The target is a bacterial YbjN domain-containing protein.

Target sequence: MPYAWDGIGKSPLTLVREELSNRYIQAREIDAHFLNYTIFVDVDENEQDLTTGVLYSNNSLFFMVDLQIECPDDLEILANVAEISYNLYLREEPFYGRILVNEGSTYYQLCHILGPSGILDPTMVSYLLDLVQKEVLEIIDVRYSQELS

Starting minibinder sequence: MDPEELKDYYLDLFRRAKSPEEFFEIFVVFQRELFRKLKDNYRYLKENGKNAEEYKRAALEFIKKAEEKIFEIFDEKFVKNQ

Co-folded model of the target and the binder:
């Protein structure tokens, strides 16, 4: 059964864009199914601007964060990020994180699968944005902890 | 189980997944097990003065190829059959 959005009212991506706007975060809409925005992180005086794509496809929302880790150079970081994704799975939250290694870049992808009758509401959008931010900060903390070792 | 055997075992599970949710559940378990094994092998080689850097290069390429194959399966099962 596909998809909660019936073509009436606001699309899932529009709801994401509106919540980003409510947070004073500028989003760039690429098309009806894809936008990007920036996650700003500052860990131990290491400031990074992480481009984050949001894709609505196949009854799912995908948040894709460019971690700016130079893959393929760090198995330790990849292993630790995989543990973070696994711990999310252990908590049985309805979100699935994974690490993507593509074209020498490493991305964190968080996927939320919309149920057949589920409507994406603003509370869930707010939670997703918070979760993506939290997971990314944990990943960056792991990265800098390993670099200091 | 070596990384190639692990991949082959999990590819069978990916092909049998009945939903995107099940597929991603299998994937996070696979990724954790694979990356732990590759990291442990790298550390062993490095601590024993062996060619750990060549192993790392090969391991990262293995990860890339494994994920390409895994998400080909995902696309065939859940994207093209929508």
């Amino acid at each position: 059964m596909p998809y909660a959005w019936d073509g009436i009212g606001k699309s899932p991506l529009t709801l994401v864009r509106e919540e980003l706007s409510n947070r004073y975060i500028q989003a760039r809409e690429i098309d009806a199914h894809f936008l990007n925005y920036t996650i700003f992180v500052d860990v131990d005086e290491n400031e990074q601007d992480l481009t984050t794509g949001v894709l609505y496809s196949n009854n799912s929302l995908f948040f894709m964060v460019d971690l700016q880790i130079e893959c393929p150079d760090d198995l330790e970081i990849l292993a630790n990020v995989a543990e973070i994704s696994y711990n999310l799975y252990l908590r049985e939250e309805p979100f699935y994180g994974r690490i993507l290694v593509n074209e020498g870049s490493t991305y964190y992808q968080l996927c939320h699968i919309l149920g057949p009758s589920g409507i994406l509401d603003p509370t869930m959008v707010s939670y997703l944005l918070d979760l993506v931010q939290k997971e990314v900060l944990e990943i960056i903390d792991v990265r800098y902890s390993q670099e200091l070792s | 189980m070596d990384p190639e055997e692990l991949k082959d075992y999990y590819l069978d599970l990916f092909r049998r997944a009945k939903s995107p949710e099940e597929f991603f559940e299998i994937f996070v378990v696979f990724q954790r097990e694979l990356f732990r094994k590759l990291k442990d092998n790298y550390r062993y080689l490095k601590e024993n003065g062996k060619n750990a850097e060549e192993y790392k290069r090969a391991a990262l390429e293995f990860i890339k190829k494994a994920e390409e194959k895994i998400f080909e399966i995902f696309d065939e099962k859940f994207v093209k059959n929508q």

Every structure and every effect on binding described here is a computational prediction, not a measurement.

The first round makes the binder swaps Q31→W, K39→N and K56→N. Predicted affinity for the target worsens, and the starting design stays. In that design's second helix, Q31 hydrogen-bonds to the backbone of target I99 and K39 lies against target E76 and A79. From the third helix, K56 hydrogen-bonds to the backbone of target D73. The variant cannot be placed reliably, so the cause is uncertain, but a bulky tryptophan and shorter asparagines may be unable to reproduce these contacts.

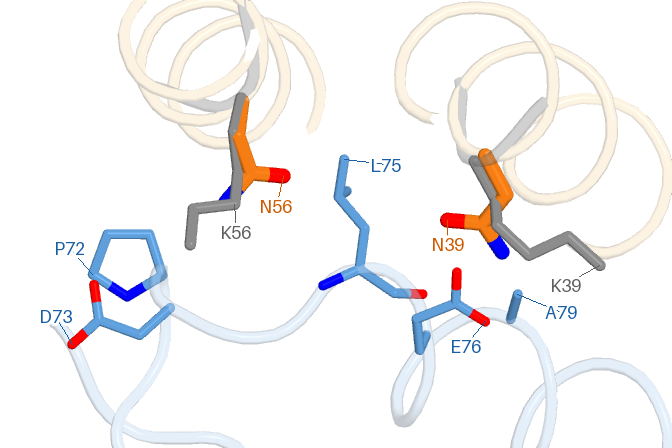
K56→N and K39→N, laid onto the earlier design's pose near target D73, L75, E76 and A79, with old side chains gray, new ones orange and target residues blue. Each close-up shows one of several predicted models, with close polar atoms joined by dashes; the description keeps to bonds found in a majority of the models.

For E25→M, F35→N and L60→F, the computed call is worse. Binder F35 normally covers target L78, A79 and A82, while E25 rests against target Y89 and L60 against target P72 and D73. No dependable pose emerges. Taking a large ring off a nonpolar patch is a plausible cost, though the other swaps may contribute.

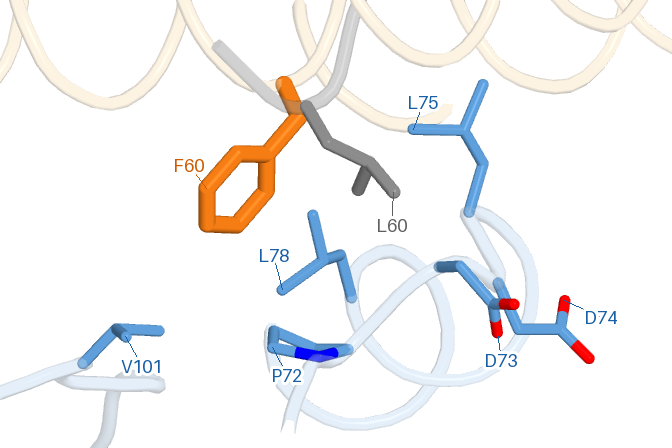
L60→F beside target P72, D73, L75 and V101.

Compared with the best design so far, the binder carrying F27→I, V28→D and V79→R shows a predicted loss of affinity. The original side chains meet target R98, Y89 and N58, respectively. The new arrangement is unresolved, but aspartate at 28 would bring a charge where valine offers a nonpolar surface to a tyrosine ring.

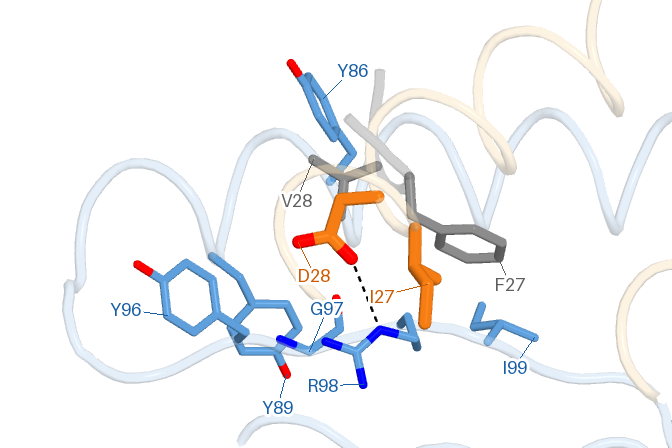
V28→D and F27→I near target Y86, Y89 and R98.

With E21→Q, F24→E, F27→Y and V29→I, the binder is predicted to hold the target more firmly, and all four swaps are carried forward. In this stretch of the second helix, E24 keeps the old contact with target Y96 and adds Y89, while Y27 keeps target R98 and adds Y96. Q21 loses its predecessor's contacts with target Y96 and I113, and I29 only grazes target Y86. Polar groups may suit this surface of tyrosines and arginine, but no swap can be credited alone.

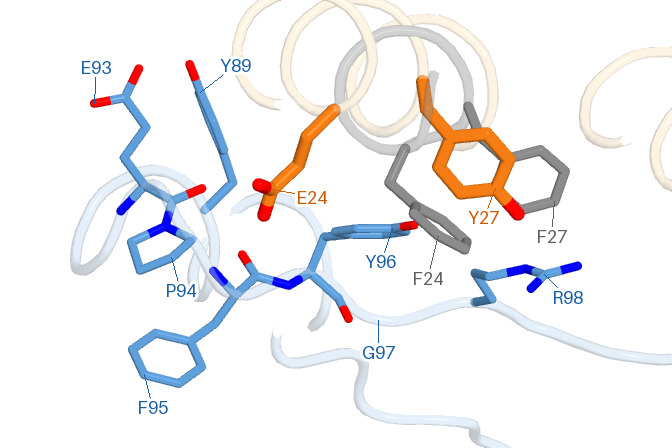
F24→E and F27→Y near target Y89, Y96 and R98.

The Q31→V, R32→M and E67→Q variant is expected to bind far less avidly than the best design so far. In that design, binder Q31 hydrogen-bonds to target S85 and the backbone of G97 and I99, R32 forms a salt bridge with target E83, and E67 forms one with target R98. The variant's pose is uncertain, but valine cannot make those side-chain hydrogen bonds, and methionine and glutamine lack the charge for a salt bridge.

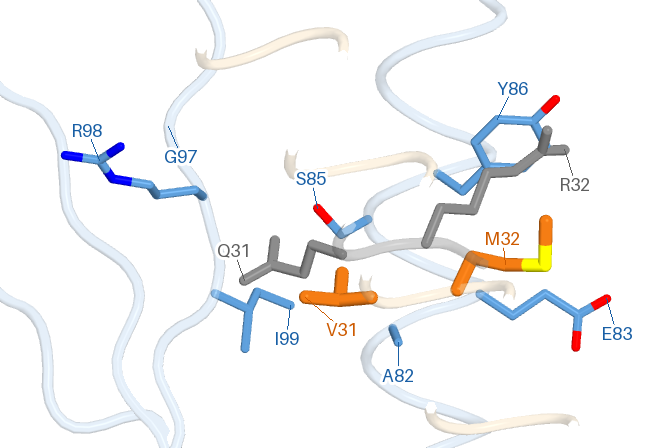
R32→M and Q31→V near target E83, S85, G97 and I99.

Set against the best design so far, the E25→F, Q31→E, R36→L and L60→R variant is a much weaker binder in the model. It has no reliable placement. The swaps disturb binder E25 against target Y89 and L60 against target V101, and remove the charge that pairs R36 with target E83. Glutamate at 31 keeps glutamine's shape but cannot donate a hydrogen bond, which may matter beside the target's backbone.

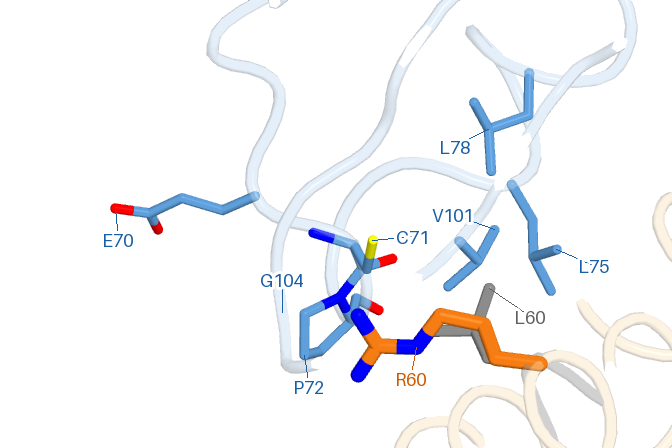
L60→R, laid onto the earlier design's pose near target E70, P72 and V101.

Next come K50→L, L60→K and F71→Y. Predicted affinity improves greatly, and this becomes the best design so far. The swapped residues' own contacts do not explain it: position 50, in a binder loop, stays clear of the target, while positions 60 and 71 lose steady contact with target V101 and R98. Elsewhere, binder Q21 gains a hydrogen bond and packing with target Y96, and E24 gains a salt bridge with target R98. The benefit may be indirect, through how the helices sit.

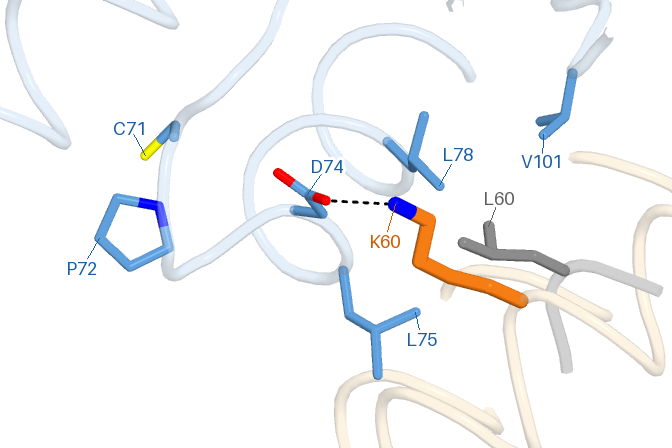
L60→K near target C71, P72 and V101.

For E24→L, R43→P and K56→L, the predicted verdict is much worse. Binder E24 and R43 give up the charges that pair them with target R98 and E76, whereas K56 was only brushing target D73 to L75. With no trustworthy pose, the lost salt bridges are one possible cause. Another is proline, which lacks the backbone hydrogen that a helix uses for bonding.

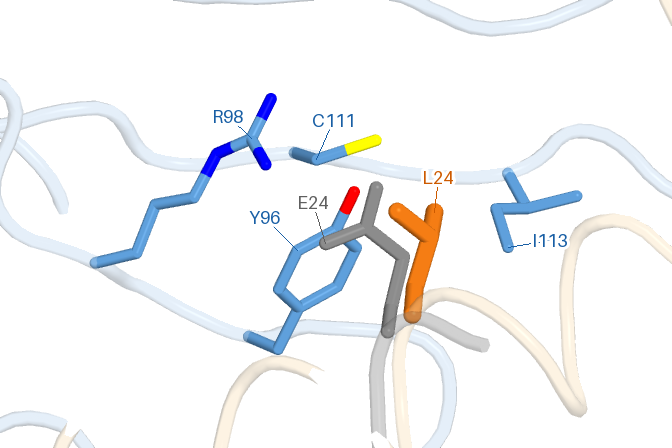
E24→L near target Y96, R98 and I113.

Relative to the best design so far, the binder with F35→V and K56→Y shows a large computed drop in affinity. Binder F35 spans target L78, A79, A82 and I99, linking a helix to a strand, while K56 is peripheral. The variant cannot be positioned with confidence. Valine is nonpolar but probably too short to cover that patch, although the tyrosine's effect cannot be separated out.

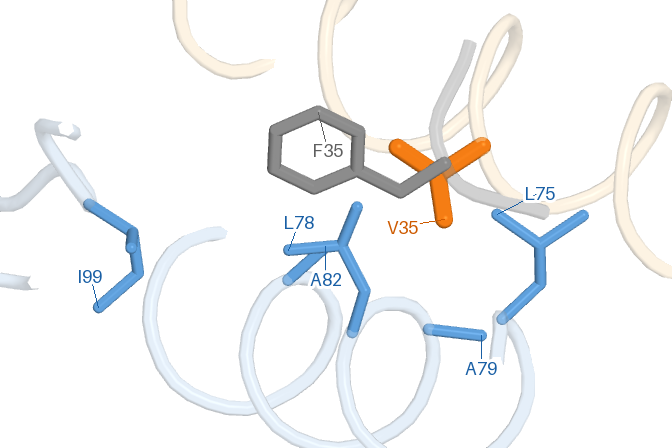
F35→V facing target L78, A79, A82 and I99.

With I29→E, K39→N and F78→M, the binder is expected to hold the target much less firmly. E29 still meets target Y89 and adds a hydrogen bond to it. N39 bonds to the backbone of target E76 but no longer reaches A79, binder R43 stops packing against E76, and M78 merely skims target N58. The new hydrogen bonds apparently fail to compensate, perhaps because lysine's length and charge better suit this acidic spot.

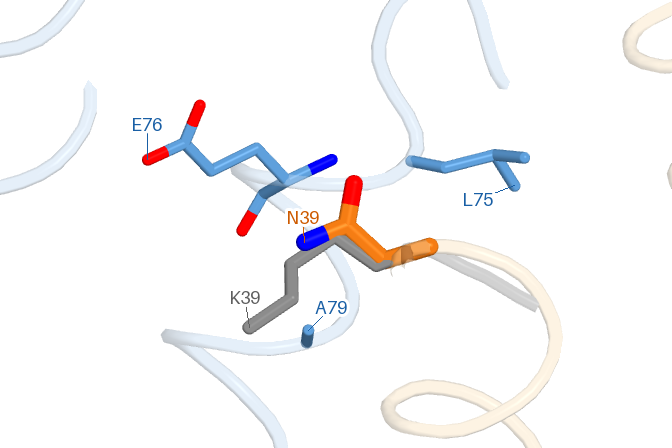
K39→N near target L75, E76 and A79.

The E25→T, K46→L and I63→R variant is predicted to bind far more weakly than the best design so far. T25 hydrogen-bonds to target Y89 but loses Y96, and position 46 stays off the interface. R63 gives up isoleucine's nonpolar contact with target V101 for glancing ones around P72 and L75. The whole binder shifts, gaining contacts with target I113 and R98 while its E24, I29 and Q31 lose packing against target Y96, Y89 and I99. This suggests a poorer overall fit.

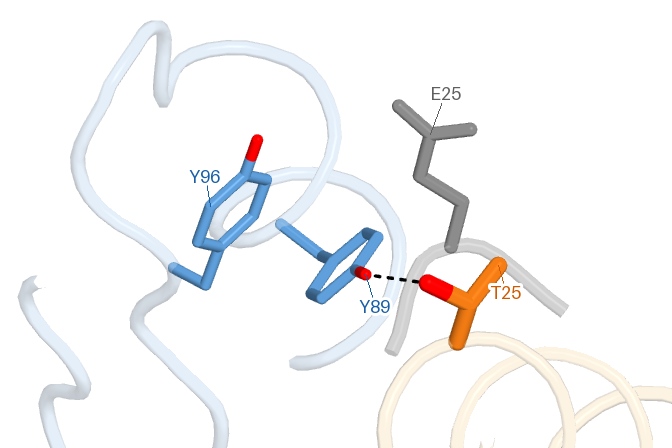
E25→T near target Y89 and Y96.

The variant with Q21→Y, V28→L, R32→N and K56→Y is predicted to be a much weaker binder than the best design so far. Its pose is unresolved. Binder Q21 had hydrogen-bonded to target Y96, V28 had nestled against target Y86 and Y89, and R32 had lain along Y86 while pairing with target E83. Leucine may crowd the tyrosines, and asparagine has neither arginine's reach nor its charge.

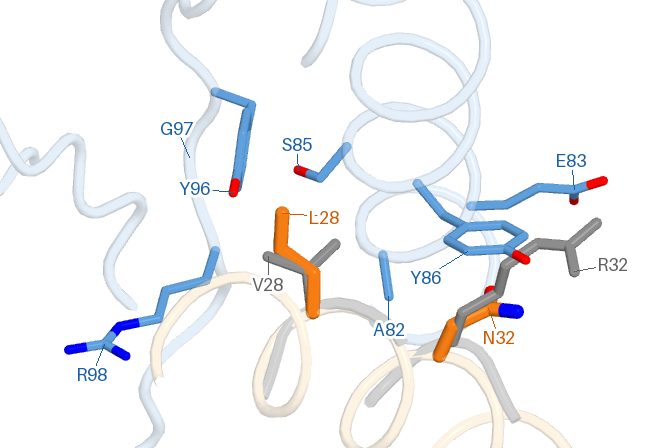
V28→L and R32→N near target E83, S85 and Y86.

The next round brings V28→T, K39→P and R43→P. Computed affinity worsens. T28, similar in shape to valine, keeps target Y86 and Y89. P39 retains only target L75, and P43 loses the salt bridge to target E76. Binder Y55 replaces Y42 against L75, and Q21 loses packing with target Y96. The prolines are the likelier culprits, since they leave E76 without these positive partners and may distort the helix.

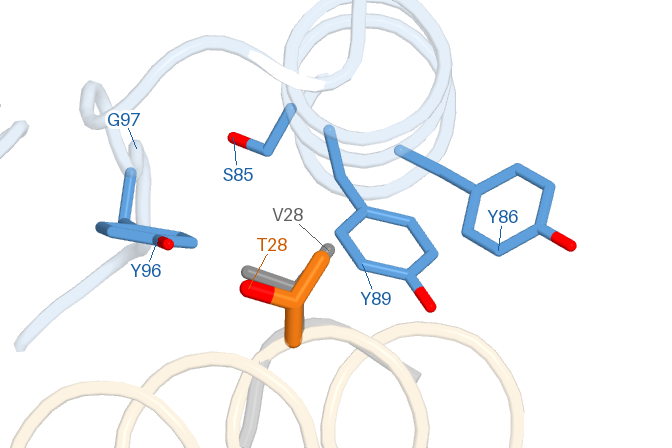
V28→T near target Y86 and Y89.

For I29→T, F35→Y, R43→H and E67→K, the model's call is far worse. No reliable complex is obtained. Tyrosine at 35 would bring a hydroxyl to the nonpolar patch around target L78 and I99, and histidine at 43 is a poor substitute in the salt bridge to target E76. Binder I29's contact with target Y89 and E67's hydrogen bond to the backbone of target V101 are also at stake.

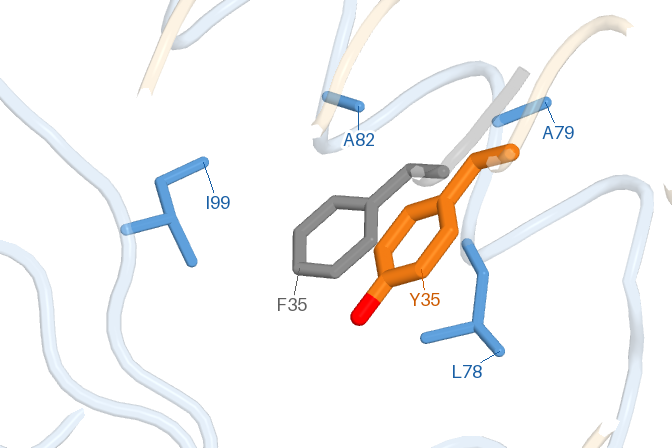
F35→Y facing target L78, A79, A82 and I99.

Compared with the best design so far, the binder carrying Q31→L, R36→K and I63→S shows a steep predicted loss of affinity. Its placement is doubtful. Leucine cannot reproduce Q31's hydrogen bond to the backbone of target I99, and serine offers target V101 little nonpolar surface. Lysine keeps the charge that pairs position 36 with target E83, so this round says little about that swap alone.

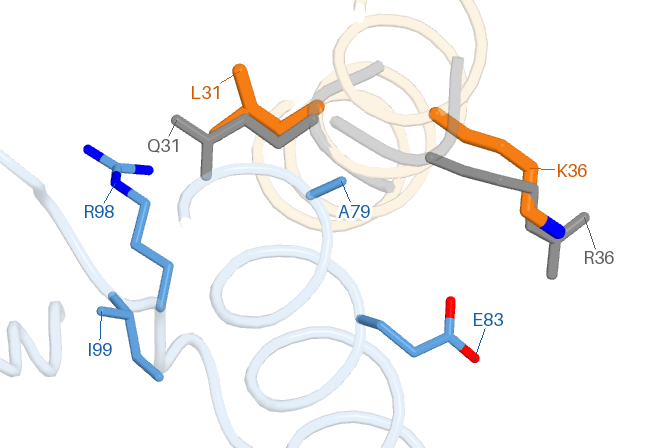
Q31→L and R36→K near target E83, R98 and I99.

With P20→Y and E25→L, the modelled binder holds the target far less firmly. Binder P20 had only slight contact with target I113, while E25 lay against target Y89 and Y96. The variant yields no dependable pose, and the old contacts do not show which swap is costly.

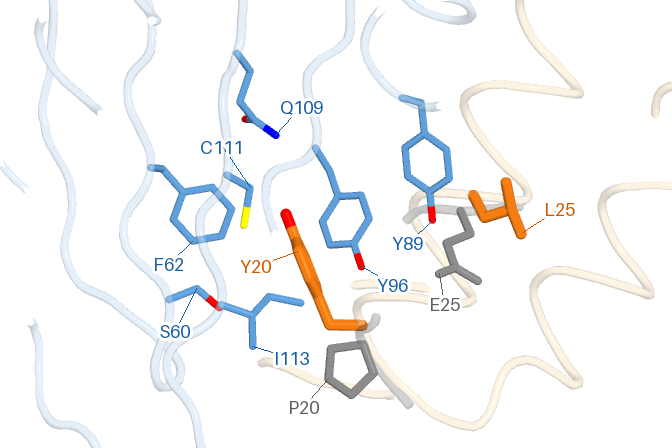
P20→Y and E25→L near target Y89, Y96 and I113.

The Y42→V and E67→D variant is predicted to bind more avidly than the best design so far, and it takes that place. Both side chains shrink. V42 just brushes target L75, and D67 gives up contact with target L100 and the hydrogen bond to V101. Binder F35 and L38 now meet L75, while K39 and A59 leave it. R43 loses some packing with target E76, and binder E53 comes near the like-charged target D73. Closer nonpolar packing around L75 may outweigh these costs.

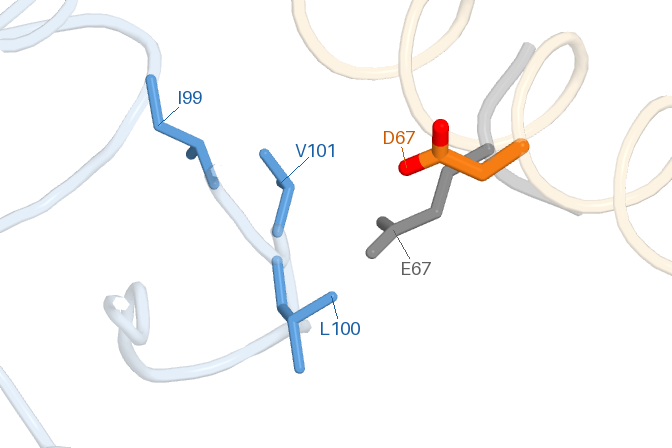
E67→D near target I99, L100 and V101.

Set against this design, the E24→I, K60→N and Y71→R variant is a weaker binder by prediction. I24 keeps target Y96 and adds C111, and binder E25 gains a hydrogen bond to Y96. However, by this stage binder K60 lies against target C71 and P72, and binder Y71 hydrogen-bonds to target R98. N60 keeps only P72, and R71 loses steady contact, possibly repelled by R98.

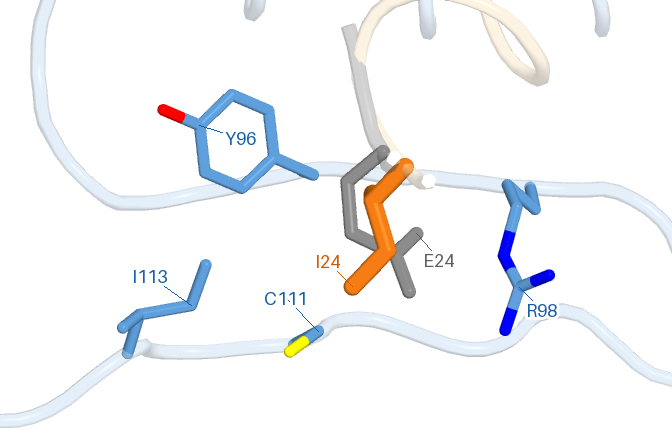
E24→I near target Y96, R98 and C111.

The following round makes E24→F and L38→K. Predicted affinity falls sharply. F24 widens the contact with target Y96 to include F62, R98 and C111. K38 still meets target L75 but brings a charge to that nonpolar site, and binder K56 loses its salt bridge with target D73. Either swap could be responsible, and a broader contact evidently does not guarantee a better prediction.

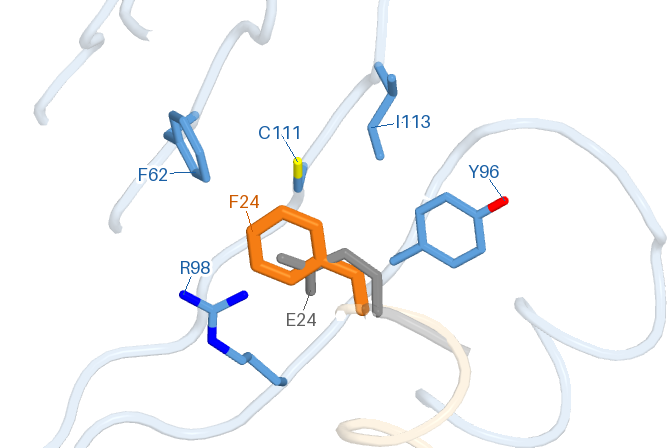
E24→F near target F62, Y96, R98 and C111.

The best design overall carries E21→Q, F24→E, F27→Y, V29→I, Y42→V, K50→L, L60→K, E67→D and F71→Y. It is predicted to bind far better than the start, with a confidently modelled interface.

Final sequence: MDPEELKDYYLDLFRRAKSPQEFEEIYVIFQRELFRKLKDNVRYLKENGLNAEEYKRAAKEFIKKADEKIYEIFDEKFVKNQ

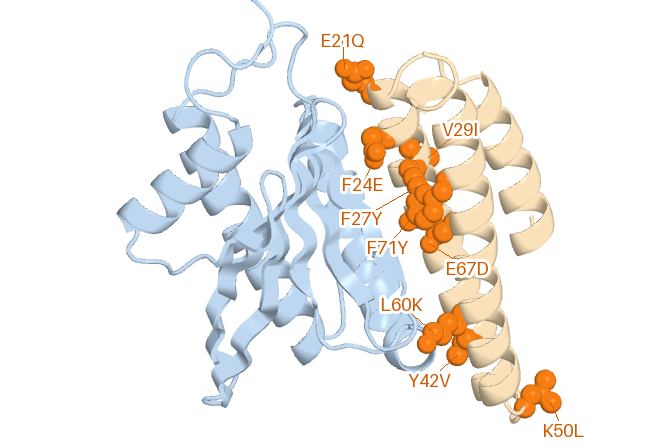
The whole final complex, with the target pale blue, the binder pale orange and side chains that differ from the start as orange spheres.

The predictions favor a binder helix with a nonpolar center and polar flanks, though every round combines swaps, so single-position preferences are inferences. Binder F35 covers target L75, L78, A79, A82 and I99, supported by L38 at L75 and I63 at target V101. Compact V28 and I29 meet the target's helical face around Y86 and Y89. Q31 supplies a neutral amide that bonds to the backbone of target I99.

Around this center, the favored design answers target acids with long, positive side chains: R32 and R36 for E83, K39 and R43 for E76, K56 for D73 and K64 for E103. Toward the target's Y89, Y96 and R98, it offers glutamates at 24 and 25 and tyrosines at 27 and 71. Lysine at 60 lies against target C71 and P72, and smaller residues are accepted at 42 and 67.

The predictions argue against replacing Q31 or F35, removing those positive charges, putting proline at 39 or 43, and placing charged or small polar residues at 38 or 63. Nonpolar swaps at 24 and 25 likewise appear only in designs with weaker predicted binding, even when they touch more of the target.